# Side-chain changes in a minibinder against a newt L1 protein

A tryptophan on a helix is the most distinctive residue of this site on the L1 transposable element RRM domain-containing protein of *Pleurodeles waltl*. Beyond it lie short strands and lysine-rich loops. The binder is a helical protein of 66 residues.

Target sequence: MIRTLALEVRGRFEISNSNQKEIRDLSEVLGQKFDDLAERTAALEVEVSDLRSTTKENREAIQDLKTGEERVQLKLESMENNRRRNNLRFLKVPEVLEGGDLKGLVVRYIKQGVQVGDTEEAIASDIQRVHRDPFRKPPNRDKPRKILVCFHTYTIKERILAAALKKKKPLTVEGTSFEISSDLSSVTLNKQWELGKIIEVLKGLGATAQLKFPASLKVMANNKMYTFSDCRDVDDLIKKLDKGN

Starting binder sequence: GKEEWLERLRELFDDEDDDEEEIPSKYNRFLQRLNANPDEFKSPEEYFEVASEAYSFARRAFERRQ

Here is the predicted structure of the unmutated complex.
């Protein structure tokens, strides 16, 4: 009886000691795992901080490149328009009439159709180059190719253009209508088209605007005047006007 | 005046032979003529009415080519 009780007490004590050892061993393993996790977390925090710093630097560099690209694009447009500033385009001038003397045809159209004060001799002597564009006539096209006329003197080119733009009726020679326009870059022409979209929006908001040649917009709103050369720059004004509704 | 410019605008965009790429050019030429004749308008609002109608005509002509 007493010997059986002693064996039970010893068995319970040995189980308790084994359980305490297992708890200590598990606690030590968990402590090691926690320490490892803490080290990895600290290393990740440093790495995230470095990535954030690098991301900030990259974002700033991207913004600087965007600003530089915009400046380059504006300069290219300006240089292209300056290269073309002495040019006029003639449209709808019949090709059959030139008879190997395109310059003579152009001078006749300027004098008879536009009716400038300059003499034929003065106009003819100022034309550096004149040609059809494209250089080769496309097959199966009946429409006359445009004529590019390159003048030496800006003021002669501008007088011809101004006189043509002031005409209330279509320009005509011998009953045939024709047109004269500036030789603007495709970028400038696209800007004018995009600004047209803004004019329509501004009309809907009760503002008024004037397109300034070659491609800027003067807006009258709230008794103030604003000038924009890029449709993206007008968005803040549009938001202000829309909020007033 | 404004009515003469609106009539000219209607005539300009009646040409069914225009290519899709010519519509923006035609719009730009009309605006250049409009801007060269500021004395034809009684007010900035009158000018703006013609300018906005020019875009409306060009947009409709452009969409018909689609």
């Amino acid at each position: 009886m007493i010997r059986t009780l002693a064996l039970e007490v010893r068995g319970r004590f040995e189980i308790s000691n084994s359980n305490q050892k297992e708890i200590r061993d598990l606690s030590e393993v968990l402590g090691q795992k926690f320490d490892d996790l803490a080290e990895r977390t600290a290393a990740l925090e440093v790495e995230v901080s470095d990535l954030r710093s690098t991301t900030k630097e990259n974002r700033e560099a991207i913004q600087d490149l965007k600003t530089g690209e915009e400046r380059v694009q504006l300069k290219l447009e300006s240089m292209e328009n300056n290269r073309r500033r002495n040019n006029l385009r003639f449209l709808k001038v019949p090709e059959v009439l030139e008879g190997g003397d395109l310059k003579g045809l152009v001078v006749r159209y300027i004098k008879q159709g536009v009716q400038v004060g300059d003499t034929e001799e003065a106009i003819a002597s100022d034309i550096q180059r004149v040609h059809r564009d494209p250089f080769r006539k496309p097959p199966n096209r009946d429409k006359p190719r445009k004529i590019l006329v390159c003048f030496h003197t800006y003021t002669i080119k501008e007088r011809i253009l101004a006189a043509a733009l002031k005409k209330k009726k279509p320009l005509t020679v011998e009953g045939t209508s024709f047109e004269i326009s500036s030789d603007l870059s495709s970028v400038t022409l696209n800007k004018q088209w995009e600004l047209g979209k803004i004019i329509e929006v501004l009309k809907g908001l009760g503002a008024t605007a004037q397109l300034k040649f070659p491609a800027s917009l003067k807006v009258m709103a709230n008794n103030k005047m604003y000038t924009f050369s890029d449709c993206r720059d007008v968005d803040d004004l549009i938001k202000k006007l829309d909020k007033g509704n | 005046g404004k009515e003469e410019w609106l009539e000219r605008l209607r005539e300009l965009f009646d040409d069914e032979d225009d290519d899709e790429e010519e519509i923006p050019s035609k719009y730009n030429r009309f605006l250049q003529r409009l801007n060269a004749n500021p004395d034809e308008f009684k007010s900035p609002e009158e000018y703006f009415e013609v300018a906005s109608e020019a875009y409306s005509f060009a947009r409709r002509a452009f969409e018909r080519r689609q």

Every structure here, and every gain, loss or lack of effect, is a computational estimate rather than a measurement. Residues numbered up to 66 are the binder's, and all higher numbers are the target's. Each mutant is made from and compared with the parent sequence, the best design up to that point.

## Mutant 1

What does A36S+Y55K do to the starting design?

Result: The pair is predicted to be severely damaging. In the parent sequence, Y55 in helix 3 lies against the target's W193, G196, K197 and E200, while A36 touches L165. The mutant cannot be placed reliably. Losing the aromatic ring is a plausible cause, but neither change is tested alone.

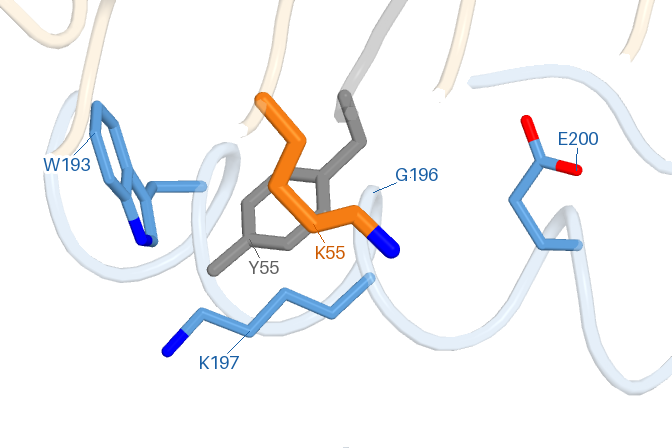
Y55K beside target W193, G196, K197 and E200, with the old side chain gray, the new one orange and target residues blue. Dashes in these pictures mark polar contacts in a single prediction; the text counts only contacts that most of the models share.

## Mutant 2

How does the charge reversal R8E, in helix 1, fare?

Result: It is predicted to be neutral, and R8 stays. Arginine rests on target K168 and hydrogen-bonds to its backbone, whereas glutamate hardly reaches it. Binder R33 gains a bond to that backbone, which may compensate.

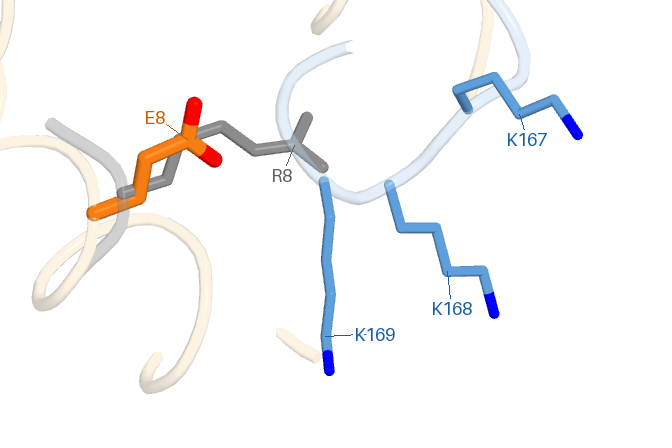
R8E near target K167, K168 and K169.

## Mutant 3

What follows when two asparagines in helix 2 become glycine, N28G+N35G?

Result: Predicted affinity falls steeply. N28 and N35 hydrogen-bond to the target backbone at L189 and L211, respectively, and without them no dependable binding mode emerges. Glycine lacks the side-chain amide and tends to loosen helices, so either effect could contribute.

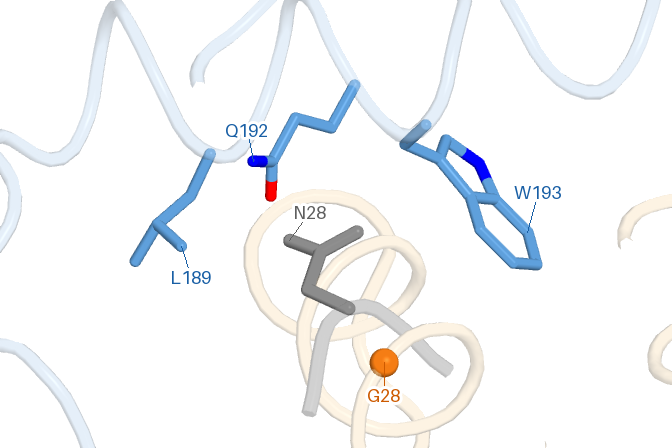
N28G near target L189, Q192 and W193, with the mutant laid onto the parent's pose.

## Mutant 4

What is the effect of F48V in helix 3?

Result: It is computed to be unfavorable. Phenylalanine spans target I199, K203, T208 and A209, but valine reaches only K203 and T208. Binder E53 also loses its salt bridge to K203. Valine is probably too short to cover this patch.

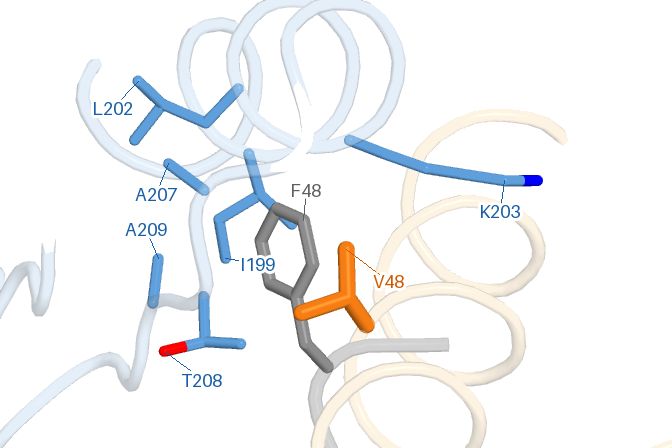
F48V beside target I199, K203, T208 and A209.

## Mutant 5

How does the end of helix 2 respond to A36E?

Result: The change is predicted to destabilize the complex. Like alanine, glutamate touches target L165 and bonds through its backbone to K166, so the local contacts do not explain the result. Farther away, the salt bridge between E53 and target K203 disappears.

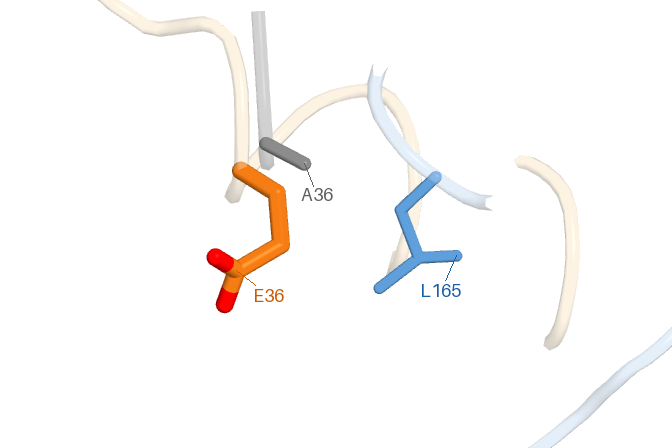
A36E against target L165.

## Mutant 6

What happens with E22D+Y27R, both in helix 2?

Result: The combination is predicted to be highly deleterious. In the parent sequence, E22 pairs with target K143 and Y27 leans on W193. The mutant's placement is uncertain. Aspartate has less reach than glutamate, and arginine may cover the tryptophan less well than tyrosine, but their effects cannot be separated.

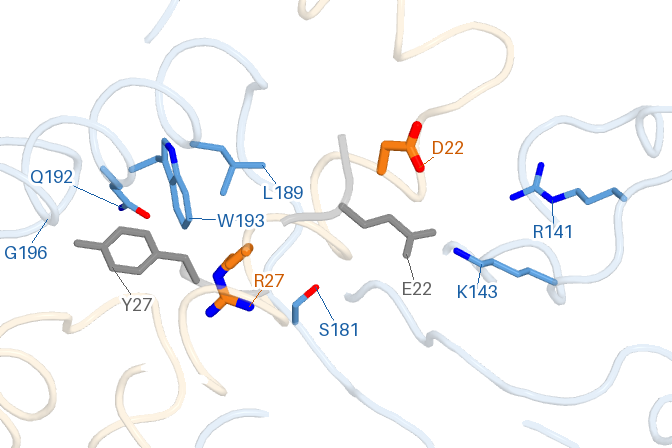
E22D+Y27R with target R141, K143, Q192 and W193.

## Mutant 7

Where does R33Q+Y47W stand against the parent sequence?

Result: It is predicted to be tolerated, with no clear gain, and is not kept. Q33 loses arginine's bond to the target's K167 backbone and only grazes L165. W47 keeps contact with Q210 and exchanges tyrosine's bond to the L211 backbone for packing against that residue. Neither bond appears essential, although the changes could offset each other.

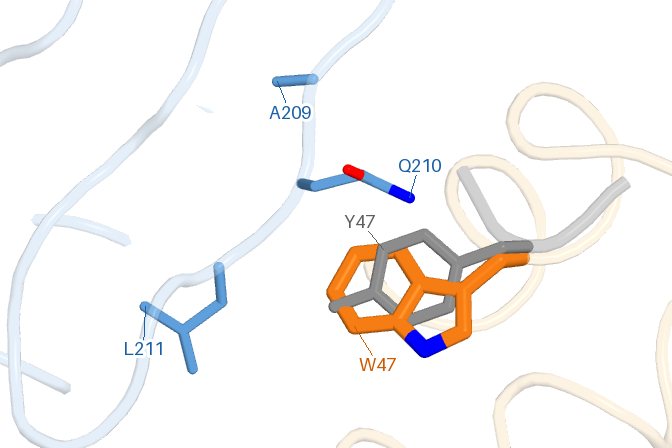
Y47W beside target A209, Q210 and L211.

## Mutant 8

What does placing an acid in helix 3, F48D, do?

Result: Predicted affinity falls, and the model gives no trustworthy arrangement of the complex. Aspartate is short and costly to bury where the ring meets target I199 and A209. Together with F48V, this suggests that the patch prefers a large nonpolar side chain.

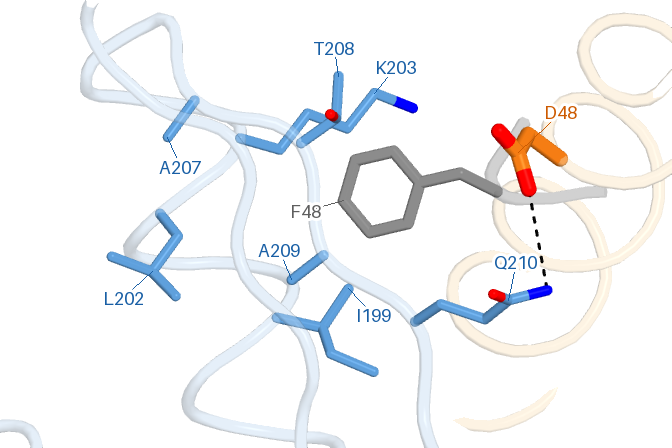
F48D near target I199, K203, T208 and A209.

## Mutant 9

How does the longer side chain of A51Q fare in helix 3?

Result: It is predicted to be beneficial, and Q51 joins the parent sequence. Alanine scarcely reaches target I199. Glutamine contacts I199 and Q210 and hydrogen-bonds to the backbone of A209 and L211. Its amide seems to bridge a gap and satisfy exposed backbone groups along the target strand.

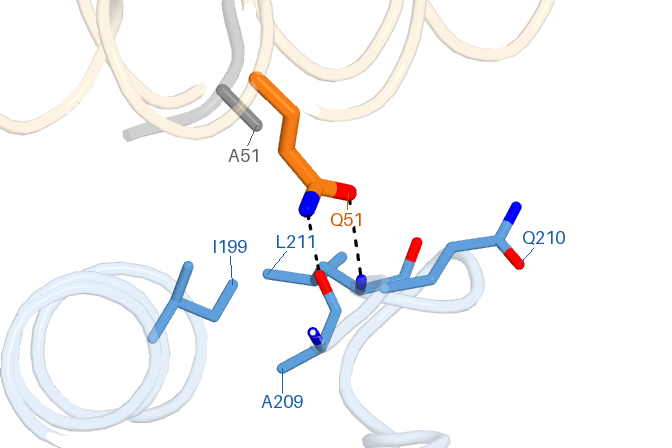
A51Q beside target I199, A209, Q210 and L211.

## Mutant 10

With Q51 in place, what is the effect of E22L?

Result: The change is computed to be unfavorable. E22, early in helix 2, forms salt bridges with target R141 and K143, while leucine finds no lasting partner. Binder E20 picks up R141, apparently without making up the loss. This basic loop seems better matched by an acid.

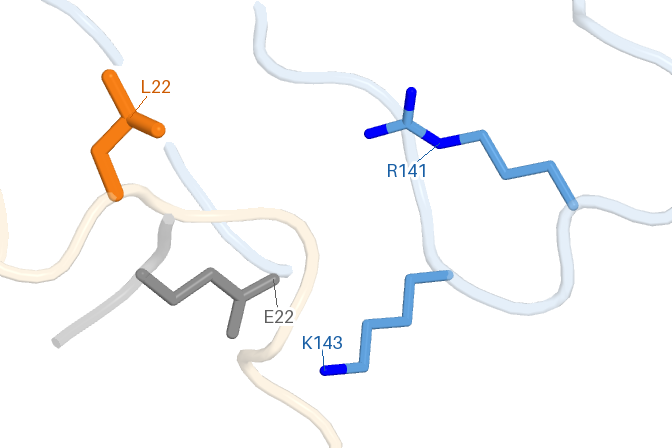
E22L near target R141 and K143.

## Mutant 11

What does N28G do on its own?

Result: It is predicted to destabilize the complex greatly. N28 touches target L189 and hydrogen-bonds to its backbone and to Q192; glycine merely brushes Q192. Binder Q51 also loses its bond to A209. Removing this one amide could therefore account for much of the outcome of mutant 3, although the parent sequence differs.

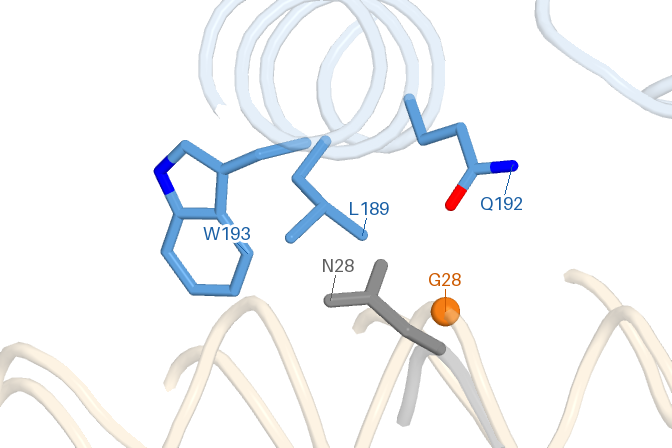
N28G beside target L189, Q192 and W193.

## Mutant 12

What comes of exchanging an amide for an acid in helix 2, Q32E?

Result: Predicted affinity rises, and E32 is carried forward. Glutamate keeps glutamine's contacts with target L165 and F213 and its bonds to the side chain and backbone of S182, and it now packs against that serine too. A carboxylate may accept those hydrogen bonds more strongly while filling nearly the same space.

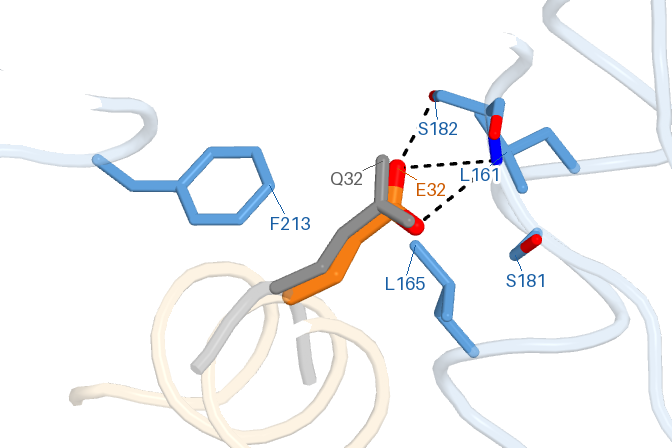
Q32E among target L165, S181, S182 and F213.

## Mutant 13

How does the new parent sequence respond to N28G+E32L?

Result: The pair is computed to be very unfavorable, and no reliable pose is found. The side chains that bond to target Q192 and S182 are both replaced. Because N28G alone is already predicted to be severely damaging, this says little about leucine at 32.

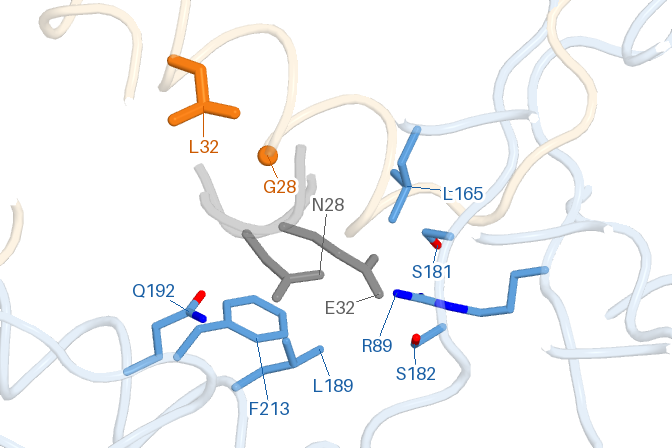
N28G+E32L near target L165, S182, L189 and Q192, with the mutant laid onto the parent's pose.

## Mutant 14

What about N28L, which gives a nonpolar side chain of similar size?

Result: It is predicted to be strongly deleterious. Leucine still touches target L189 and Q192 but cannot make asparagine's hydrogen bond to Q192. Taken with glycine, this suggests that position 28 needs polar bonding as well as bulk.

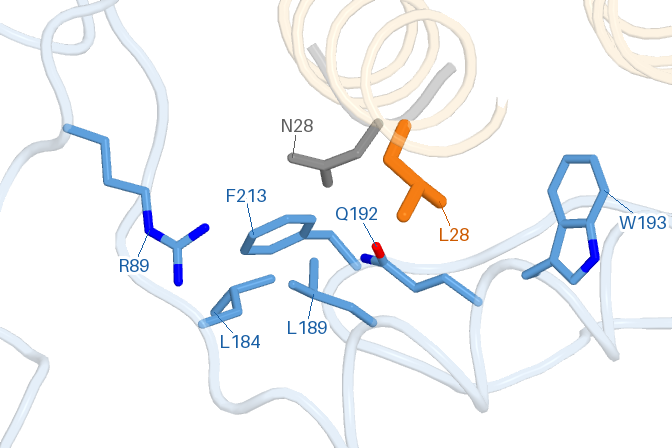
N28L among target L189, Q192, W193 and F213.

## Mutant 15

What is the outcome of L31T+A36E in helix 2?

Result: Together they are predicted to be damaging. L31 contacts target Q192, L211 and F213, whereas the smaller threonine retains only L211. E36 keeps alanine's contacts. The thinner packing may matter, but A36E is computed to be unfavorable alone in mutant 5, so threonine's share is unknown.

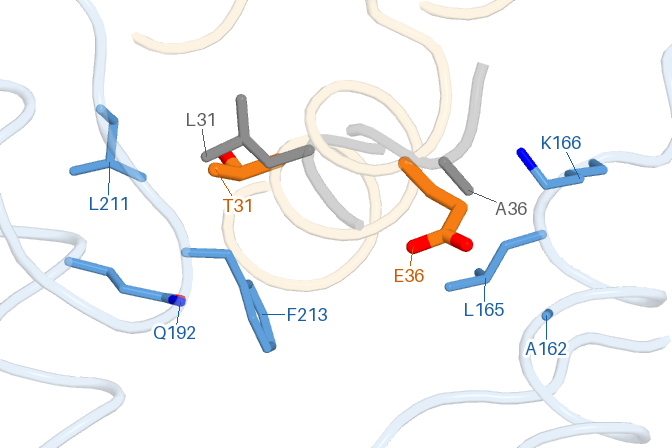
L31T+A36E with target L165, K166, Q192, L211 and F213.

## Mutant 16

What happens with P24L+F62V, in helices 2 and 3?

Result: The pair is predicted to be advantageous, and both changes enter the parent sequence. Each position touches target W193 before and after. Nearby, binder Y27 and N28 gain bonds to the backbone of Q192 and L189, respectively. Leucine may suit the helix better than proline, or the new pair may fit the tryptophan better, but neither change can be credited alone.

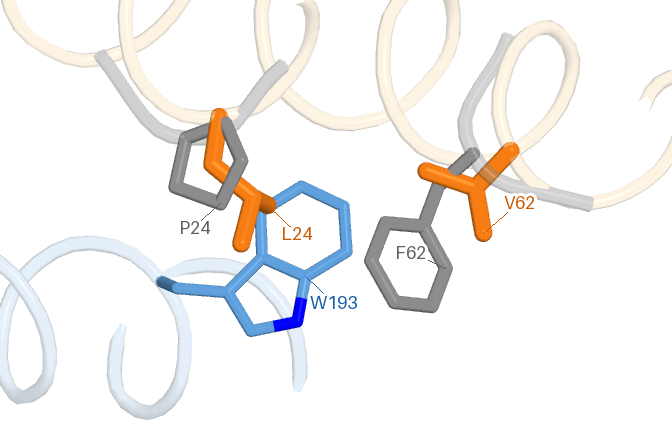
P24L+F62V around target W193.

## Mutant 17

How do the neighboring changes N28D+R29K fare?

Result: Predicted affinity falls sharply. D28 keeps the bond to target Q192 and gains a salt bridge with R89, but loses the bond to the L189 backbone. K29 preserves the salt bridge to E179 but leaves L91. Aspartate's inability to donate a hydrogen bond would fit the other results at 28, though R29K may contribute.

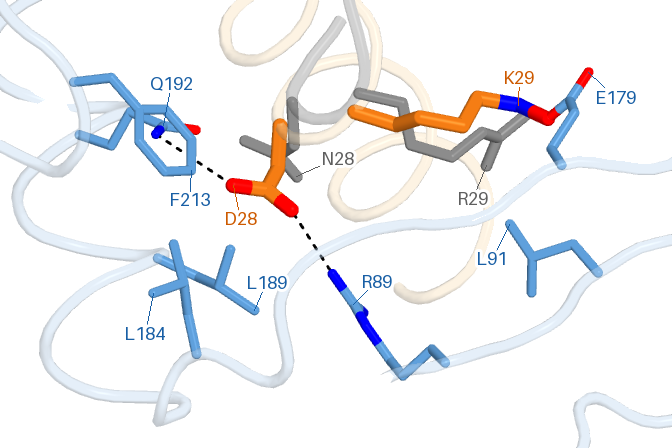
N28D+R29K with target R89, L91, E179, L189 and Q192.

## The best design and what the target wants

The best design carries P24L+Q32E+A51Q+F62V. It is computed to be far more favorable than the starting design, and its interface is modelled with confidence.

Final binder sequence: GKEEWLERLRELFDDEDDDEEEILSKYNRFLERLNANPDEFKSPEEYFEVQSEAYSFARRAVERRQ

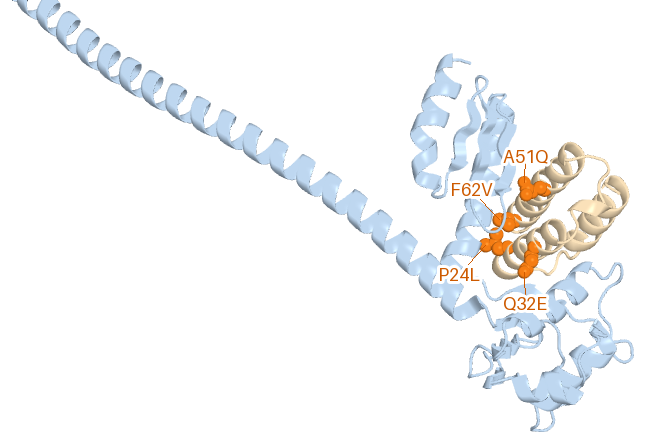
The whole final complex, with the target pale blue, the binder pale orange and side chains that differ from the start as orange spheres.

The predictions favor well-placed hydrogen bonds from helices 2 and 3. The clearest preference is for asparagine at 28, bonding to target Q192 and the L189 backbone. Glutamate at 32 suits S182, and glutamine at 51 reaches the strand backbone at L211.

Around these, the models favor nonpolar cover. Binder L24, Y27, Y55, A58 and V62 surround target W193, although no single change tests their individual roles. Phenylalanine is preferred at 48, and acidic residues face the target's R141 and K143 loop, a role that passes from E22 to D18 and E21 in the final model.

The predictions argue against replacing the amide at 28, putting a small or acidic residue at 48, and placing glutamate at 36 or leucine at 22. On the weaker evidence of paired changes, they also discourage trading the tyrosines at 27 and 55 for basic side chains.